Mutating a minibinder against a CMP/dCMP-type deaminase

The target is a CMP/dCMP-type deaminase domain-containing protein from Bacteria candidate phyla.

Target sequence: MNKPHLDFMKQACLLCDKSSCGYKVGCLAVRNGKVIAESFNKTLKGEKYCQNGTCIRKELGLSGGKDPDKVCTSHAEIGLIAYCAKKGIKLESSDIYCTTFPCYICSKALVQAGIGKLYYMSDYATNDGLRFFEASKIPIVKIKESVVWKK

Starting binder, the first baseline: MEEVFLEVLDEMKEFFEELEESNFSELVEETKEFMKEEVEKLEKLEKENPEEFPEEYKTFIKEIKAILDDDDDFDKRSIGQLRRRVFRVLDEIQ

The two are predicted to dock like this:
């Protein structure tokens, strides 16, 4: 693995620390070797959950793998795309670094945005979105965490 | 005391390195049991050294316990979250 890719994934990992959710995800968009957007999973403005120790999943009695989209936070990938839309930043052909594999809906969104390549580290509840990247011939690389933190 | 803390962290690191090498993505219960045992060692160390236990060590223990104690939401995704915290704290203290 080329060291610049490891450094970008490390940056995505550090973004996780900004999330107030117990399940932390960070992502990063890179074009021409330059970071163009950053995101992490976070609650939307005005949302009461995950900010004061409350969790909508616990309130609804949901277990870990069930209904993974029923969360109080917006996914890091959705936030990344929304940020780029808000700022007029082109995601087409960019390299995307996700600390966790994108969920089914986020995978479709990234493919539709025309990203050039996906790097990910951890599996999500399912990696079923893999089919969309493969159909669009978007390369996917899994990065081992043990390699990212080597000095 | 620091030496023992680092030894436990190294055991945790080696466990996750083995998981990454083996392509085992479904060892949820084994990971939970292993990490609970290792955290108990760290809690004992904290209890034995209450005046000199660094805040970053306390924070690590608290964060790991929060993930482990979430019995209804502990699943495959938790493995990556635990691994992240272990590598992150080792990076911070080295």
């Amino acid at each position: 693995m080329n060291k610049p890719h490891l450094d970008f994934m490390k940056q995505a990992c550090l973004l996780c620390d900004k999330s107030s959710c117990g399940y932390k995800v960070g992502c990063l968009a890179v074009r021409n070797g330059k970071v163009i957007a950053e995101s992490f999973n976070k609650t939307l403005k005005g949302e009461k959950y995950c900010q004061n120790g409350t969790c909508i999943r616990k309130e609804l009695g949901l277990s870990g793998g069930k209904d993974p989209d029923k969360v109080c936070t917006s996914h890091a990938e959705i936030g990344l795309i929304a940020y780029c839309a808000k700022k007029g930043i082109k995601l087409e052909s960019s390299d995307i670094y996700c600390t966790t594999f994108p969920c089914y809906i986020c995978s479709k969104a990234l493919v539709q945005a025309g990203i050039g390549k996906l790097y990910y580290m951890s599996d999500y509840a399912t990696n079923d979105g893999l089919r969309f990247f493969e159909a669009s011939k978007i390369p996917i690389v899994k990065i081992k965490e043990s390699v990212v933190w080597k000095k | 005391m620091e030496e023992v803390f680092l030894e436990v962290l190294d055991e945790m690191k080696e466990f996750f390195e083995e998981l990454e090498e083996s392509n085992f993505s479904e060892l949820v219960e084994e990971t939970k049991e292993f990490m609970k045992e290792e955290v108990e060692k760290l809690e004992k160390l904290e209890k034995e050294n209450p005046e000199e236990f660094p805040e970053e060590y306390k924070t690590f223990i608290k964060e790991i316990k929060a993930i482990l104690d979430d019995d209804d939401d502990f699943d495959k995704r938790s493995i990556g979250q635990l691994r992240r915290r272990v590598f992150r704290v080792l990076d911070e203290i080295q």

All structures and binding outcomes here are computed predictions, not measurements.

Candidate 1. We mutate the binder from E to L at position 21 and R to N at position 84. E21, in helix 1, grazes target K144; R84, in helix 4, lies against target C13 and T99 and forms a salt bridge with E145. Predicted target engagement falls sharply, so the baseline stays. L21 makes no lasting contact, while N84 meets target M121 and hydrogen-bonds to W149. Binder E20 also loses backbone hydrogen bonds to target E145 and S146. Weakening both grips on E145 is a plausible cause.

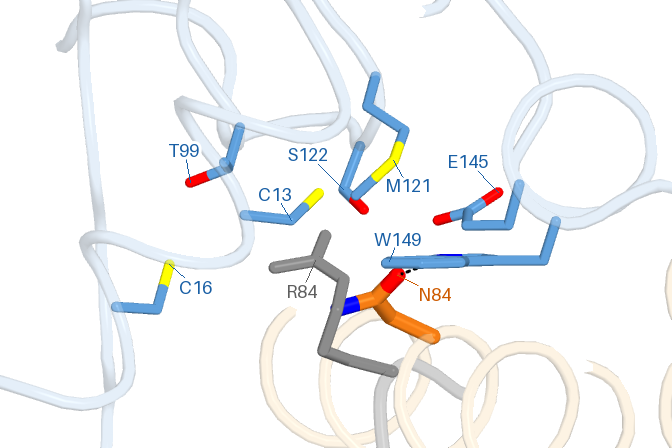
R to N at binder position 84 near target C13, T99, M121, E145 and W149, with the old side chain gray, the new one orange and target residues blue. In every panel, a dashed line is a polar contact in that particular model; the text follows the consensus of the predictions, so the two can differ.

Candidate 2. The mutations are Q to H at position 81 and R to D at position 84, both in helix 4. Q81 rests on target Y23 and K24, hydrogen-bonding to the K24 backbone, and R84 pairs with target E145. Predicted binding is far down against the baseline, and both are dropped. The complex cannot be placed reliably, so the new contacts are unknown. An aspartate might repel target E145, but the histidine could also be responsible.

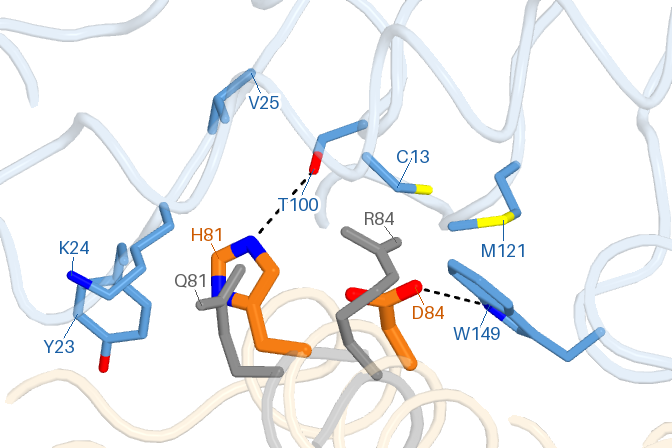
R to D at position 84 and Q to H at position 81, with target C13, Y23, K24 and M121.

Candidate 3. We try A to W at position 66, in helix 3, and E to K at position 92, in helix 4. Neither original residue keeps steady contact with the target. The pair makes the binder stickier in the prediction and becomes the baseline. W66 settles against target G22, C55 and K58, with a backbone hydrogen bond to K58, while K92 stays unengaged. Binder R85 leaves target D17 for G22 and K24, and binder D70 loses its salt bridge to target K58. The large indole probably helps by covering unused surface, though its effect is not separated from the charge reversal.

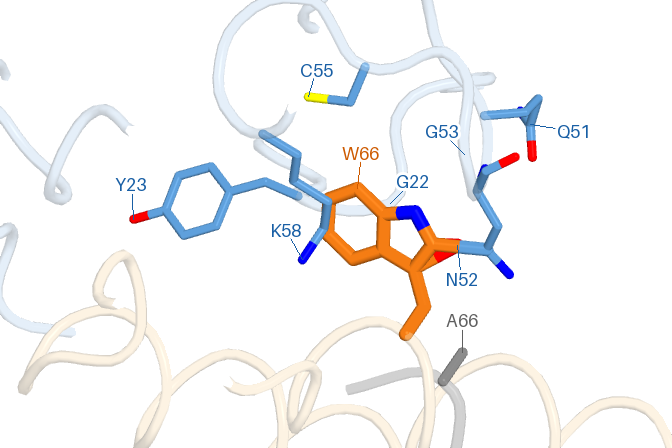
A to W at position 66, with target G22, Y23, C55 and K58.

Candidate 4. Next come D to R at position 75, in the loop before helix 4, and R to D at position 85, within that helix. D75 brushes target G64 and A125; R85 lies along target K24 and hydrogen-bonds to the G22 backbone. Modelled engagement is greatly reduced, and the baseline holds. R75 hydrogen-bonds to the target G64 backbone, but D85 hardly reaches K24. Binder E20 loses contacts with target K144 and E145 as binder E21 approaches D123, suggesting that helix 1 has slipped.

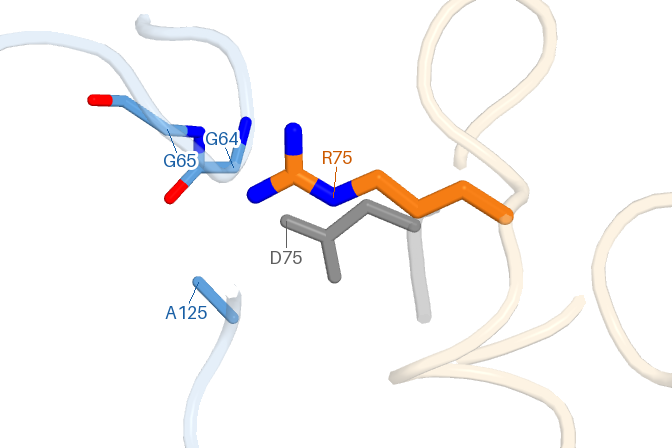
D to R at position 75, with target G64, G65 and A125.

Candidate 5. This one carries E to N at position 17, in helix 1, and D to W at position 69, in a loop. The old residues only skim target S146 and K58, respectively. Predicted binding is flat, and neither mutation is kept. N17 remains marginal and W69 finds no stable partner. Binder D73 gains contacts with target R57 and G65, while binder E20 loses its hydrogen bonds to target S146, so gains and losses may cancel.

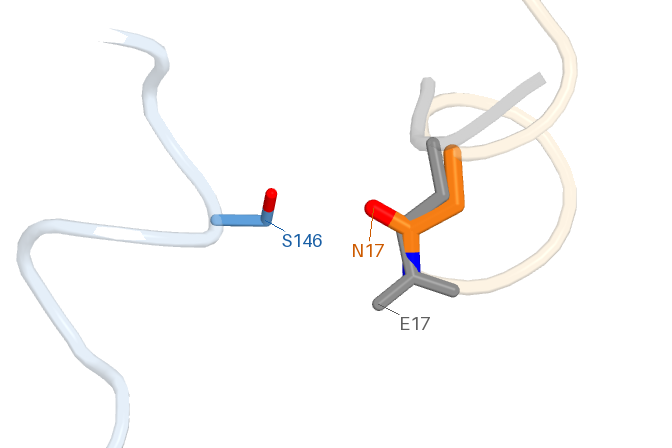
E to N at position 17, with target S146.

Candidate 6. We change E to W at position 20 and R to Y at position 85. E20, in helix 1, rests on target K144 and E145 and hydrogen-bonds to the E145 backbone and to S146; R85 contacts target G22 and K24. The binder is predicted to be much less sticky, so we keep the baseline. Y85 retains both partners, but W20 moves onto target K142, I143 and K144 without those hydrogen bonds. Trading a carboxylate that accepts hydrogen bonds for a bulky ring is the likelier problem.

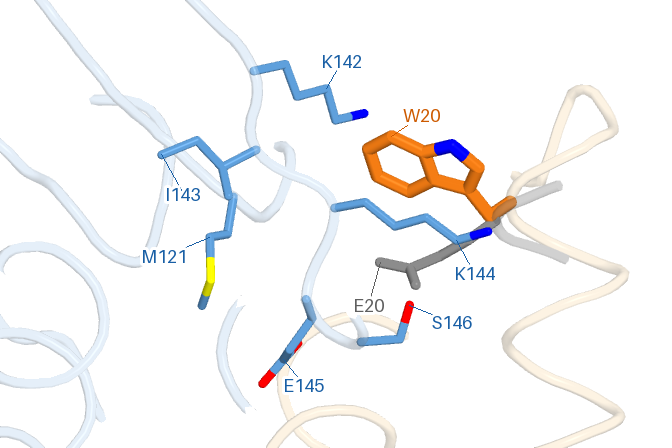
E to W at position 20, with target K142, I143, K144, E145 and S146.

Candidate 7. The mutations are I to P at position 67, in helix 3, and R to W at position 85. I67 lightly touches target G22, and R85 contacts G22 and K24. Computed engagement drops far below the baseline, and the pair is discarded. P67 makes no steady contact, and W85 covers G22 and K24 without the hydrogen bond. Binder E20 again loses contacts with target K144 and E145. Proline, lacking a backbone NH, may distort helix 3, though the tryptophan could contribute.

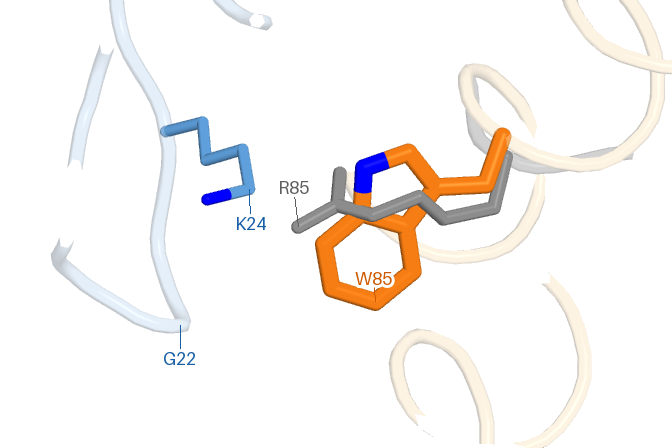
R to W at position 85, with target G22 and K24.

Candidate 8. We try E to F at position 20 and R to L at position 84. Both original residues engage target E145, E20 through its backbone and R84 through a salt bridge; R84 also hydrogen-bonds to target S122. Predicted binding is steeply down, leaving the baseline in place. F20 touches only target K144, and L84 sits on target C13 and C16. Neither side chain can hydrogen-bond, which probably leaves this polar patch poorly satisfied.

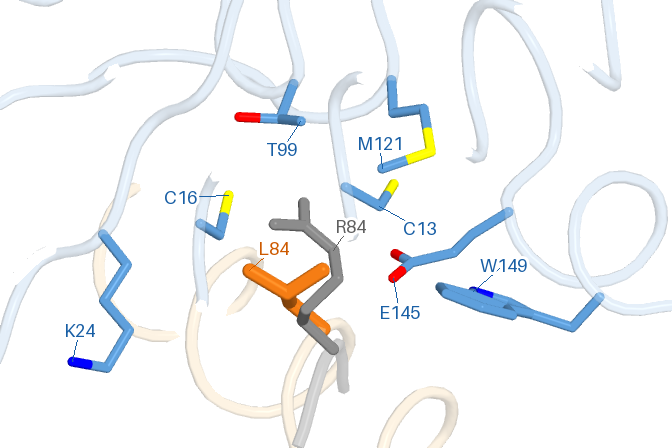
R to L at position 84, with target C13, C16, T99 and E145.

Candidate 9. Two loop residues change: D to N at position 69 and D to E at position 73. D69 grazes target K58; D73 forms a salt bridge with target R57 and nestles against L62, S63 and G64. The modelled binder is about as sticky as the baseline, which stays. N69 has no steady partner, E73 keeps only the salt bridge, and binder W66 loses target C55 and K58. The contacts do not explain why these losses cost so little.

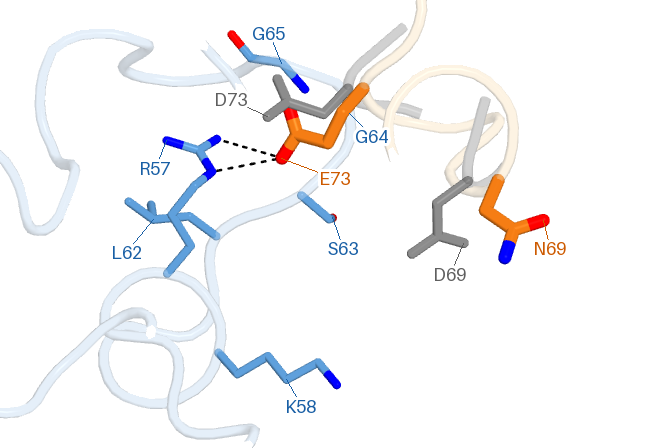
D to E at position 73 and D to N at position 69, with target R57, K58, L62, S63 and G64.

Candidate 10. We mutate R to G at position 77 and R to Q at position 84. R77, in helix 4, lies on target Y23 and Y124, close to the like-charged R57; R84 contacts target C13, T99, S122 and E145. Predicted engagement is comparable to the baseline, and neither is adopted. G77 makes only glancing contacts, while Q84 hydrogen-bonds to the target K24 backbone. That bond, or relief of repulsion from R57, may offset the lost salt bridge.

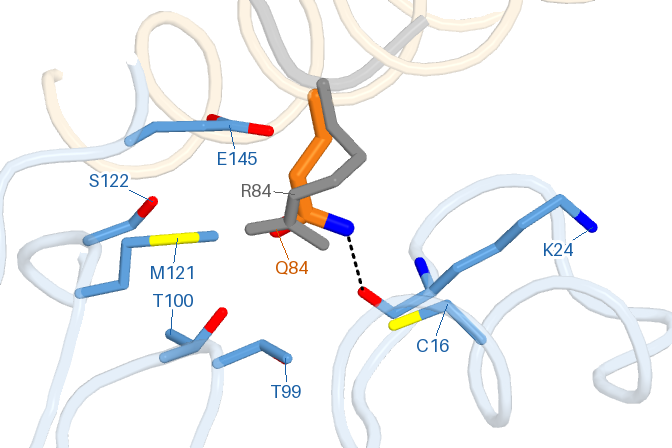
R to Q at position 84, with target K24, T99, S122 and E145.

Candidate 11. Here the mutations are R to K at position 84 and R to F at position 85. R84 pairs with target E145, and R85 hydrogen-bonds to target G22 beside the positive K24. Computed binding is level, so the baseline stands. K84 touches target C16 and E145 without a salt bridge, F85 rests on target K24, and binder I67 gains target Y23. Lysine's length and charge may suffice here, and a ring at 85 appears tolerable in this pairing.

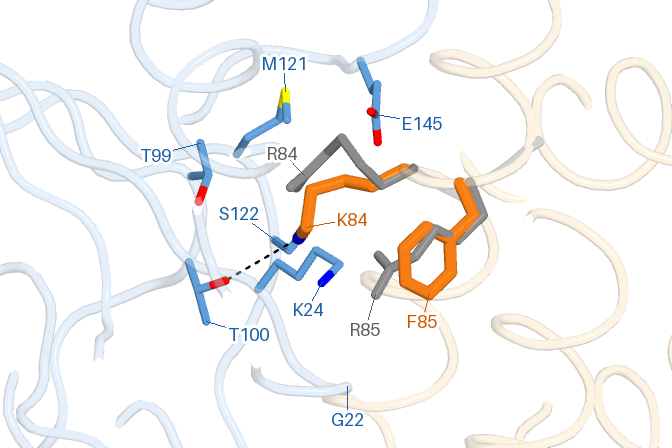
R to K at position 84 and R to F at position 85, with target G22, K24, S122 and E145.

Candidate 12. We try D to G at position 73 and R to F at position 77. D73 pairs with target R57 and contacts L62, S63 and G64; R77 lies on target Y23 and Y124, near R57. The binder comes out stickier in the prediction, and this becomes the baseline. G73 only brushes the target, but F77 fits among target Y23, V25, G64, G65, T100 and Y124. Binder I67 and D70 gain target Y23, and binder D69 gains a backbone hydrogen bond to target K58. Since glycine at 77 brought no net gain, filling this tyrosine-lined site probably matters more than removing charge, though a more flexible loop at 73 may help.

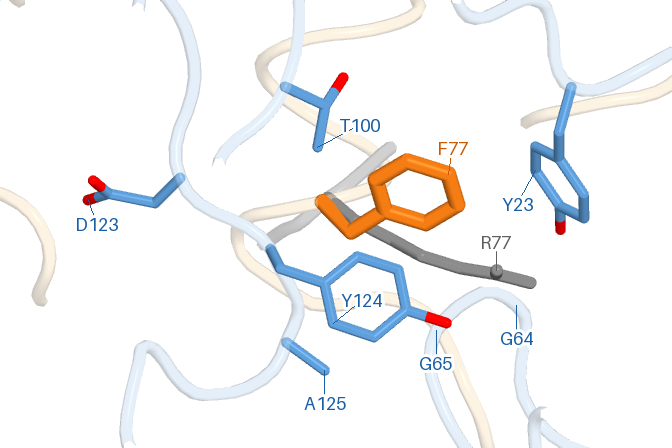
R to F at position 77, with target Y23, G64, G65, T100 and Y124.

Candidate 13. The mutations are I to A at position 67 and D to P at position 75. I67 now leans on target Y23, and D75 on target A125. Predicted engagement is strongly reduced, and both are set aside. A67 loses contact, and P75 only skims target Y23, R57, G64 and G65. Binder W66 and D69 lose their backbone hydrogen bonds to target K58. A smaller helix residue and a stiffer loop may together dislodge this region.

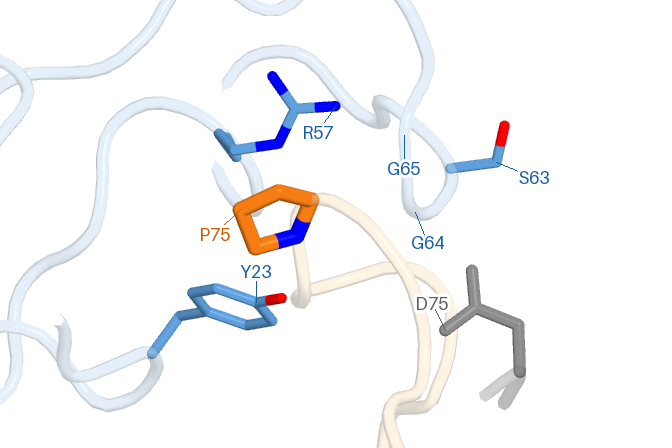
D to P at position 75, with the old binder laid onto the new pose beside target Y23, R57, G64 and G65.

Candidate 14. We change E to G at position 21 and D to R at loop position 70. E21 now forms a salt bridge with target K144; D70 hydrogen-bonds to target Y23 and the G64 backbone. Modelled binding barely moves, and the baseline is retained. G21 hardly touches K144, and R70 lies on target Y23 and K58. Binder W66 and I67 lose contacts, but binder D72 gains target G61, L62 and S63, so the loop seems to find an equivalent fit.

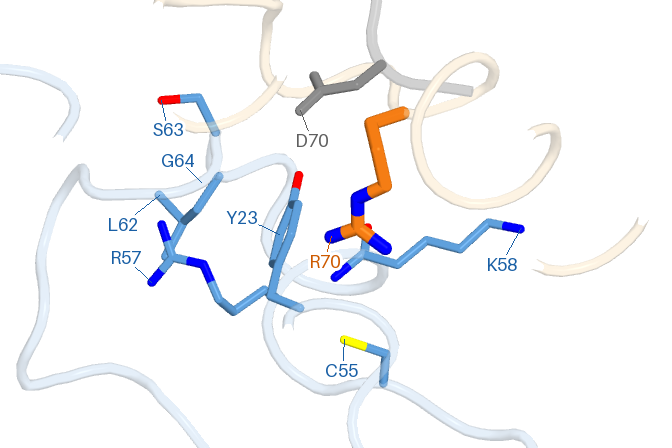
D to R at position 70, with target Y23, R57, K58 and G64.

Candidate 15. Next are E to R at position 21 and D to N at position 91, in helix 4. E21 pairs with target K144, while D91 pairs with target K10 and rests on W149. The predicted binder is neither more nor less sticky, so the baseline stays. Both salt bridges disappear, though N91 keeps W149. These charge pairs probably add little, as is common where water competes for them.

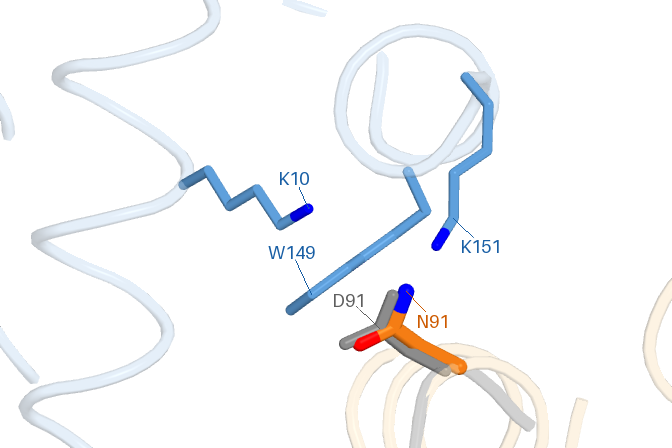
D to N at position 91, with target K10, W149 and K151.

Candidate 16. We try R to I at position 84 and K to R at position 92. R84 touches target C13, hydrogen-bonds to T99 and S122 and pairs with E145; K92 grazes target D17. Predicted engagement is reduced, and the pair is not kept. I84 contacts target C13, T99, M121 and E145 but makes no polar bonds. R92 and binder R85 form salt bridges with target D17, with R85 leaving G22 and K24. These new pairs apparently cannot replace what is lost.

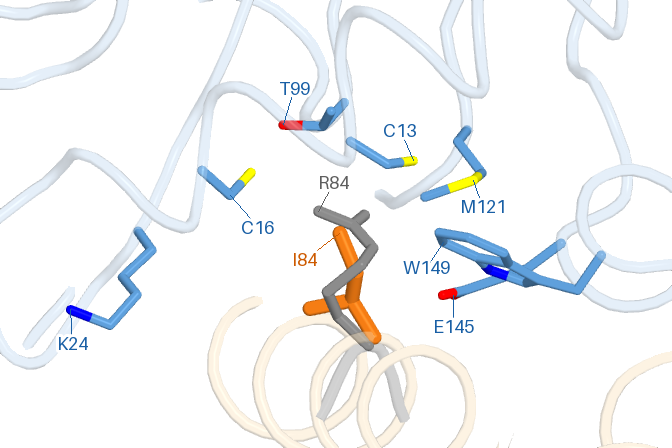
R to I at position 84, with target C13, T99, M121 and E145.

Candidate 17. Two loop positions change: D to S at position 69 and Q to M at position 94. D69 makes a backbone hydrogen bond with target K58, and Q94 brushes target K151. Computed binding is flat, and the baseline is unchanged. S69 still hydrogen-bonds to K58, while M94 makes no lasting contact, so neither side chain seems important.

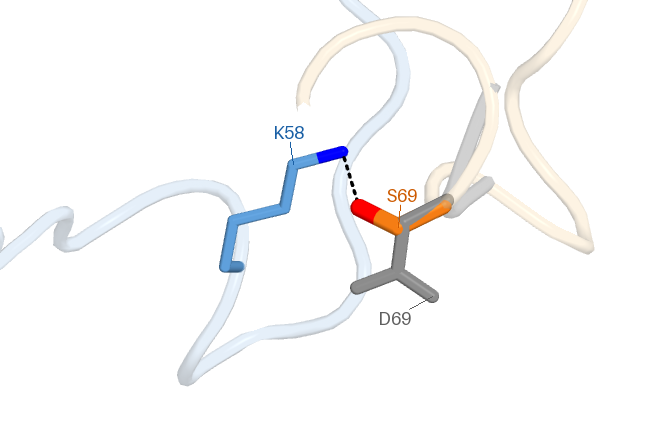
D to S at position 69, with target K58.

The best design is candidate 12, predicted to bind better than the start through a confidently modelled interface. It carries A to W at position 66, D to G at position 73, R to F at position 77 and E to K at position 92.

Final binder: MEEVFLEVLDEMKEFFEELEESNFSELVEETKEFMKEEVEKLEKLEKENPEEFPEEYKTFIKEIKWILDDDDGFDKFSIGQLRRRVFRVLDKIQ

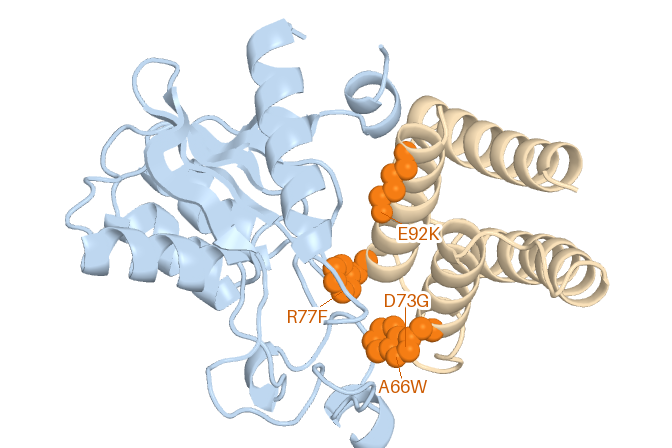
The final complex, with the target pale blue, the binder pale orange and side chains that differ from the start as orange spheres.

For this target, the predictions favor aromatic side chains around target Y23: binder W66 against G22, Y23, C55 and K58, and F77 in the site lined by Y23, V25 and Y124. Each arrived with a second mutation, so their credit is inferred. Around target E145 and S146, they favor a hydrogen-bond acceptor, E20, and a long polar side chain at binder position 84. Arginine makes the richest contacts there, with lysine and glutamine tolerated in the pairs tested. Binder Q81 and R85 hold target K24, while the untested R83, F87 and R88 engage target E145, W149 and D17.

The predictions disfavor candidates with rings at binder position 20, short or aliphatic residues at 84, or replacements for I67 or D75, although all of these were tested in pairs. Binder positions 21, 69, 70 and 91 appear forgiving, and an extra salt bridge is not by itself a reason to expect tighter binding.